Mutating a helical minibinder against a CBO0543 family protein

Target sequence, a CBO0543 family protein from Bacillaceae (possibly one domain of it): MPKRISWIEMYTTSLFVMFLGSVADIYLDVKYDLYGFFTKGVDFEYLLIFIYPATNSVFLNFYPQSKSLAKKALYITVWVILTTLFEYISAQTEVFYYNEWKILYSFFCYPFLYIAMVLNLKMIHRLQIIDKQK

Starting binder, 92 residues: PPEEDKAFIAALRAAVEKLKKKHKKSEEKGEPDDAVAIALAIVLNLLAIALILAIDEDDDDDIIEELKEALEEALDLWYDVAQSFYRHYYNN

The predicted pose of the binder on its target:
């Protein structure tokens, strides 16, 4: 995989995504019971440890930072569609279920989550520049 | 570049107009069109993402204003499409 972001950027953004995903799942799954998993704890641990950092690393590494607004919006939208399809497939395999949650809610939430990942990377870049100037 | 961004916005506005016509035909038949709703959701996603990124990157005011206008047009259509689904579901 051609690597465009640094190891520090990959590490810090992966921790951010793990934190953000955990908080969202605690509120949506545990507190409000809008969806859930049929196997206790194990599926959540796979999302947290493997899927979230892997998704973050690939998404941010190939994000077209230097390209046009249109290419950025298309890139994020493609990832939103793929993530929504993955969720749909997961719901069909009886690993994951909905109570009151609908897949359309996820489709409109994912763009904000991916934008947060991009903005976090931008903040890390800014902090690195500041540290080098000292 | 501004030319590519303006073409992108124009294409999305044209897509909204095509979806508006298709929605109008579906209303004449009394049957809401799932394809219109799905395509419009994708257009809304693209417009919302582009607007947020344009504001964050401090893009040209012309681009930001065009994105706001396009998003408003798409949201107005979304409201009409949603009302059609509500009326159909309620009556059937």

The site is largely helical and hydrophobic, spanning the target's S68–I81 and L104–K122, with lysines at 71, 72 and 122. The binder meets it mainly through helix 2, helped by helix 1. Every structure and binding outcome here comes from computation rather than experiment. Mutations are always in the binder, and each trial is compared with the working design, the best so far.

1. P1E+D5W+L53V. P1 and D5 graze the target around S68, while L53, in helix 2, rests against its L69 and K72. The mutations make predicted binding far weaker and are dropped. No reliable complex emerges. Valine may be too short at 53, or tryptophan too bulky at 5.

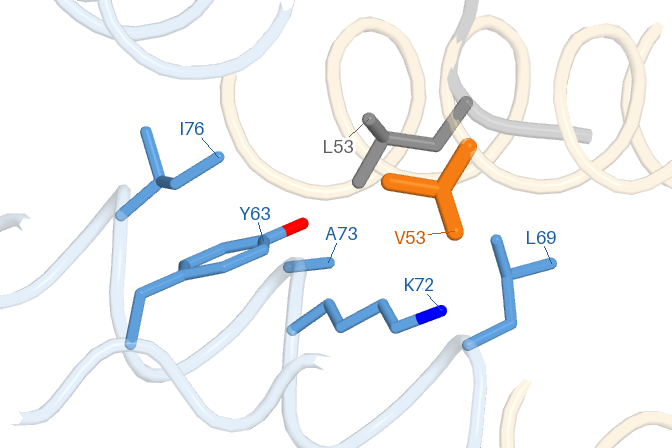
L53V, laid onto the earlier design's pose, near target L69, K72 and I76, with the old side chain gray, the new one orange and target residues blue. In every panel, a dashed line is a polar contact in that particular model; the text counts only contacts that most of the models share.

2. N45G+I52L+L53M. In helix 2, N45 hydrogen-bonds to target T77 and touches F107 and P111; I52 meets target F112 and I115, and L53 meets L69 and K72. What this set does is sharply reduce predicted binding, so it is discarded. The binder's placement becomes uncertain. Glycine cannot make the side-chain hydrogen bond and tends to destabilize helices, though the other mutations may contribute.

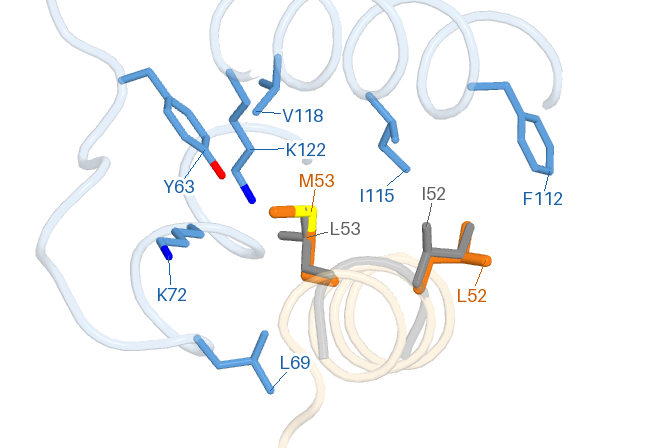
L53M and I52L beside target L69, K72, F112 and I115.

3. P2S+D59E. P2, in helix 1, has no lasting target contact, and loop residue D59 brushes target L69. Placed in the working design, the pair shifts predicted binding favorably and is kept. Neither new side chain holds the target, but binder D5 gains a hydrogen bond to target A70's backbone, and binder W78 gains contact with target L104. The benefit may be indirect.

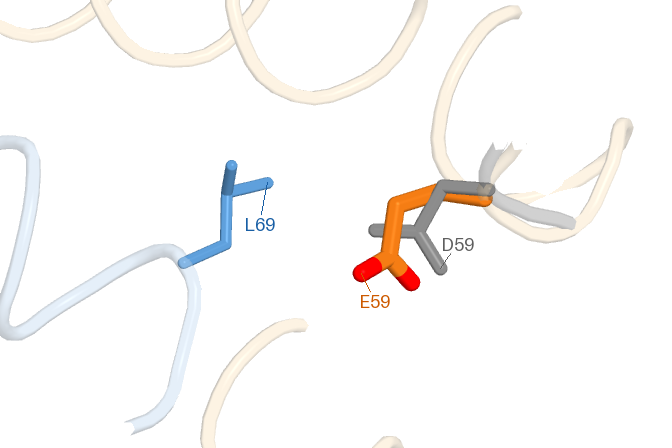
D59E near target L69.

4. E3S+E17K. Neither helix 1 glutamate steadily touches the target. The pair makes predicted binding about the same and is not adopted. The replacements also stay clear of the target, which probably explains why even a charge reversal is tolerated.

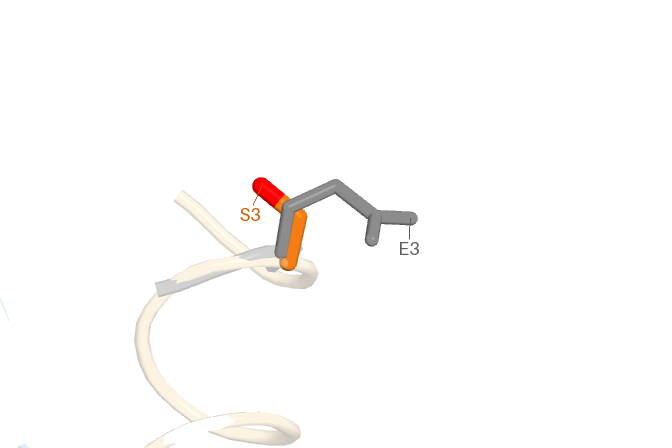
E3S, with no target residue close enough to draw.

5. E4N+A41Y+I49Y. E4 hydrogen-bonds to target S68 and forms a salt bridge with K71. In helix 2, A41 touches target F107, and I49 sits among its A73, I76, P111 and I115. These mutations greatly reduce predicted binding and are rejected. No dependable pose remains. The tyrosines plausibly crowd the interface, while asparagine gives up the charge that pairs with lysine.

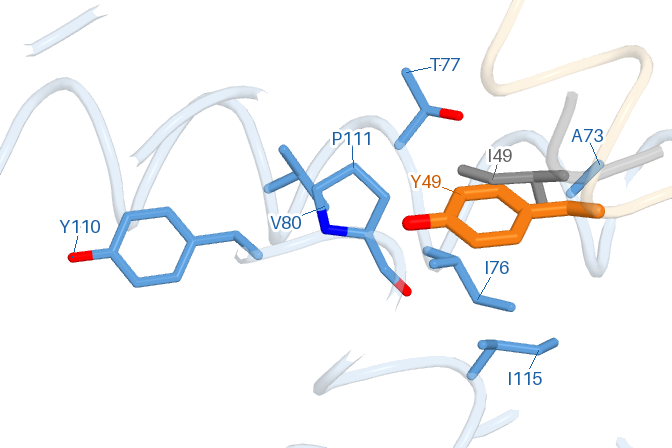
I49Y among target A73, I76, P111 and I115.

6. A41E+E57M. A41 lies against target F107, and E57, in helix 2, forms salt bridges with target K72 and K122. The pair shifts predicted binding unfavorably and is set aside. M57 still touches K72 but cannot pair with its charge, and E41 only skims target L104 and F107. Binder F8 gains target L74, but N45 loses target P111 and W78 loses L104 and F108. Both the missing salt bridges and a carboxylate beside a hydrophobic patch could be costly.

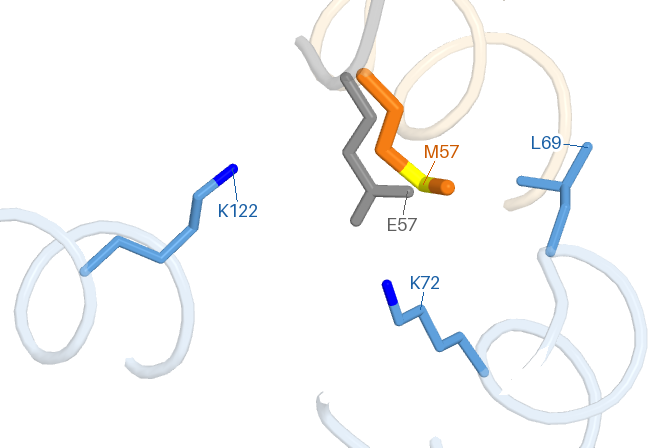
E57M near target L69, K72 and K122.

7. F8W+A54V. F8, in helix 1, covers target A70 and A73; A54, in helix 2, touches target L69. The pair makes predicted binding weaker and is dropped. W8 keeps its partners and adds target L69, which V54 also touches. However, binder E4 loses its bonds to target S68 and K71, and D5 its bond to L69's backbone. The added bulk may displace helix 1, sacrificing polar contacts.

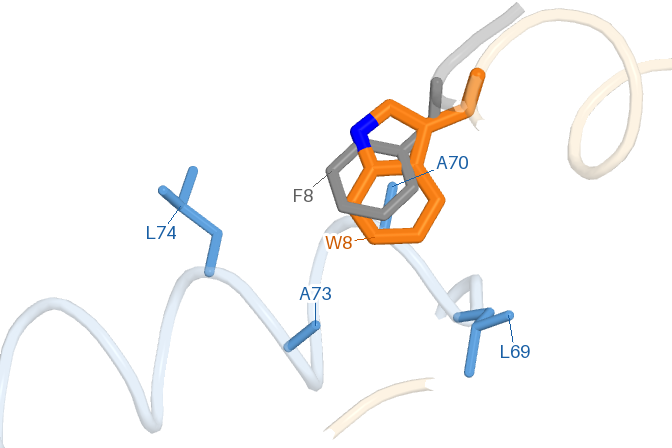
F8W beside target L69, A70, A73 and L74.

8. D5L+I52V. D5 hydrogen-bonds to the backbone of target L69 and A70, while I52 leans on target F112 and I115. This pair cuts predicted binding steeply and is discarded. The complex cannot be modelled reliably. Aspartate suits backbone amides exposed at the start of a helix, a role leucine cannot fill; valine also offers less hydrophobic surface than isoleucine.

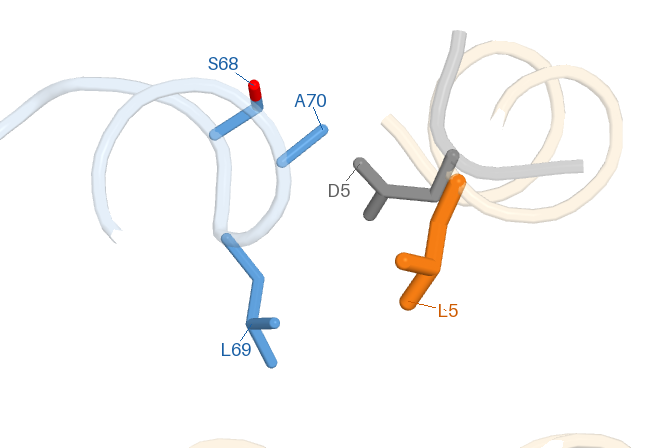
D5L beside target S68, L69 and A70.

9. H23N+S26A+I49T. H23 and S26, in helix 1, lack steady target contacts; I49 touches target A73, I76, P111 and I115. In the working design, the set shifts predicted binding favorably and is carried forward. T49 keeps those partners except P111, binder F8 gains target L74, and N23 and A26 remain off the interface. Threonine, branched like isoleucine but smaller, may let the helices settle better, although alanine could instead help by stabilizing helix 1.

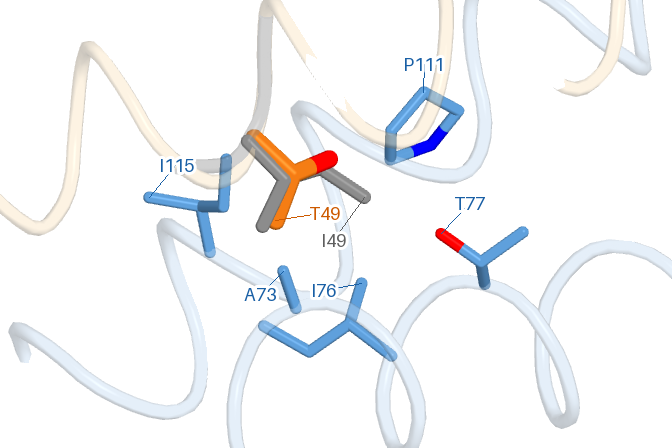
I49T among target A73, I76, T77, P111 and I115.

10. E4K+A41Q+L67F. E4 bonds to target S68 and K71, A41 now fits against target F107 and F108, and L67, in helix 3, grazes target L69. The set makes predicted binding much weaker and is rejected. No clear binding arrangement is found. Lysine at 4 would face a like charge, and glutamine may be too long for position 41.

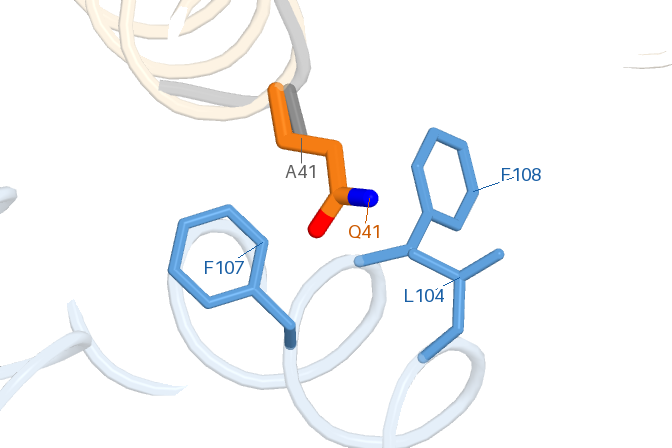
A41Q beside target L104, F107 and F108.

11. I42R+L44A. In helix 2, I42 lightly touches target T77, I81 and F107, and L44 rests on target F108. What the pair does is reduce predicted binding severely, so it is dropped. The model cannot place the binder with confidence. Arginine brings charge to a mostly nonpolar surface, and alanine probably falls short of F108.

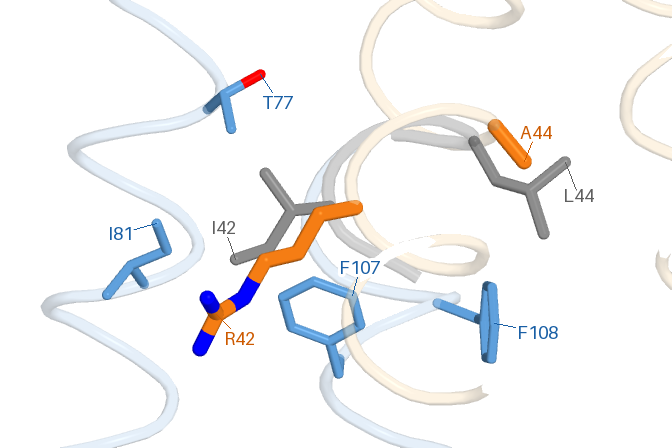
I42R and L44A near target T77, I81, F107 and F108.

12. A41I+L53F+W78F. A41 touches target F107 and F108, L53 touches L69 and K72, and W78, in helix 3, reaches L104 and F108. Together they shift predicted binding very unfavorably and are not kept. I41 retains only F107, F78 loses steady contact, and F53 switches to target I76, I115 and V118. Binder E59 gains target L69, but F8 loses target L74, L44 loses F108, and N45 loses its hydrogen bond to T77. This suggests that the interface shifts to accommodate the new shapes.

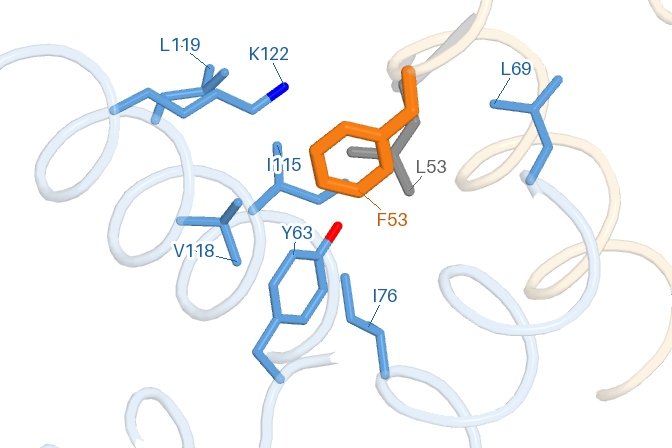
L53F among target L69, I76, I115 and V118.

13. A54V+D56N. A54 touches target L69; D56, also in helix 2, touches target L119 and forms a salt bridge with K122. The pair makes predicted binding far weaker and is discarded. No trustworthy pose results. Asparagine keeps roughly aspartate's shape without its charge, so the salt bridge may matter, but A54V was also part of the weaker design in trial 7.

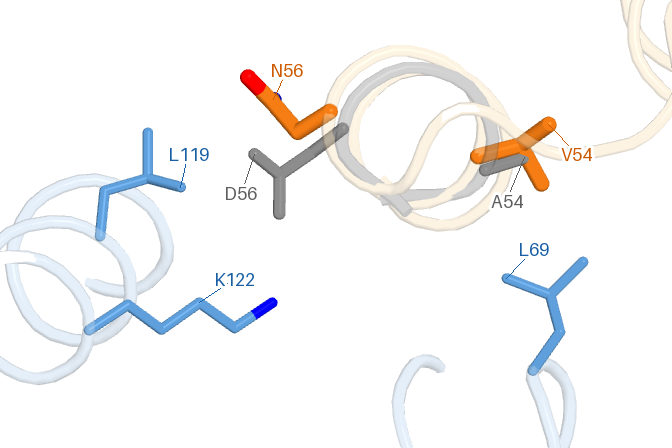
D56N and A54V near target L69, L119 and K122.

14. K68E+A82Q+S84N. These helix 3 residues have no persistent target contacts. What the set does is boost predicted binding, and it joins the working design. The new residues do not engage the target either, so the contacts leave the gain unexplained.

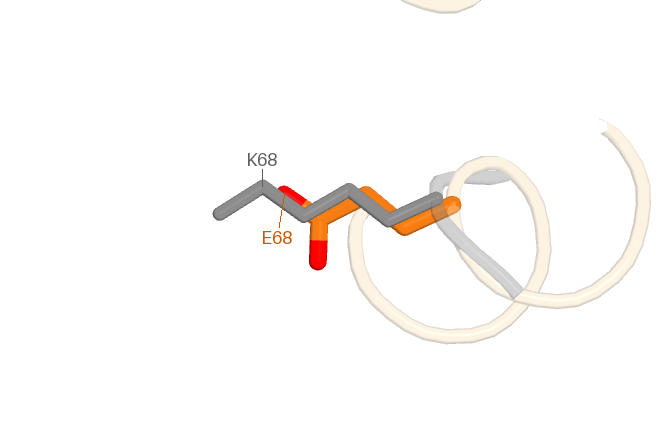
K68E, with no target residue near enough to draw.

15. A41L+W78M. A41 sits against target F107 and F108, and W78 against L104 and F108. The pair shifts predicted binding unfavorably and is set aside. L41 trades F108 for L104, and M78 makes no steady contact, although binder E4 adds packing against target S68. As with phenylalanine earlier, the replacement at 78 seems to lack tryptophan's reach and broad face.

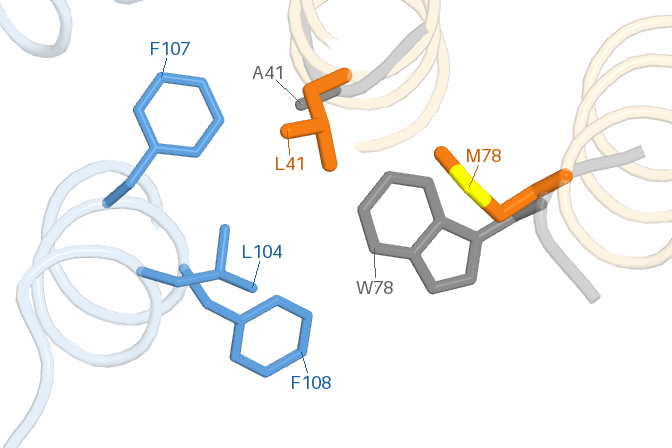
A41L and W78M near target L104, F107 and F108.

16. P1L+E4A+E57Q. P1 brushes target S68, E4 bonds to S68 and K71, and E57 forms a salt bridge with K72. The set makes predicted binding much weaker and is dropped. L1 and A4 have no lasting target contact, while Q57 keeps a hydrogen bond to K72. Losing both charge pairs is the likely cost.

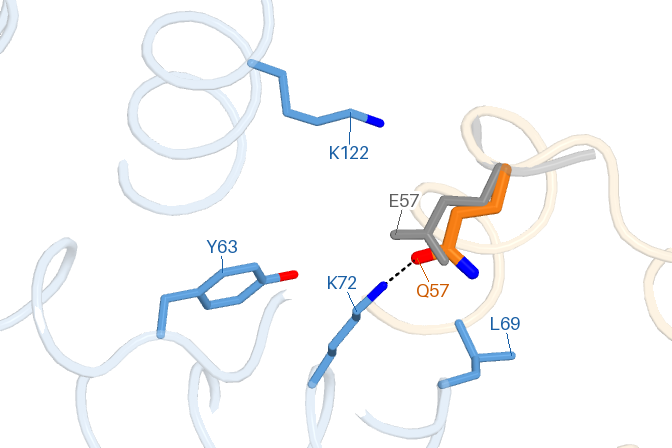
E57Q near target Y63, L69, K72 and K122.

The best design comes from trial 14, carries P2S+H23N+S26A+I49T+D59E+K68E+A82Q+S84N, and is predicted to bind far better than the start, with a confidently modelled interface.

Final sequence: PSEEDKAFIAALRAAVEKLKKKNKKAEEKGEPDDAVAIALAIVLNLLATALILAIDEDEDDDIIEELEEALEEALDLWYDVQQNFYRHYYNN

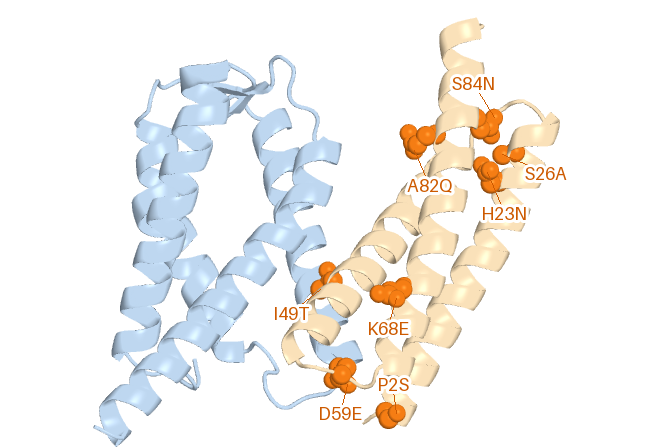
The final complex, with the target pale blue, the binder pale orange and side chains that differ from the start as orange spheres.

The predictions favor a closely fitted, mostly hydrophobic helix 2. Binder L46, I52 and L53 cover the target's nonpolar surface, with small alanines at 41, 50 and 54, a compact threonine at 49, and N45 hydrogen-bonding to target T77. Binder F8 covers target A70, A73 and L74, I42 meets I81, and L44 and the large W78 meet F108. Around this core, acidic side chains are favored: binder E4, D56 and E57 pair with target K71, K122 and K72 respectively, and D5 bonds to the backbone of target L69 and A70.

The predictions argue against removing those charges, adding bulk at binder positions 8, 41, 49 or 54, shrinking W78, replacing I52 or L53, or bringing charge against the patch around target F107. Because every trial combines mutations, these preferences are inferred from patterns, and no single mutation's effect is established.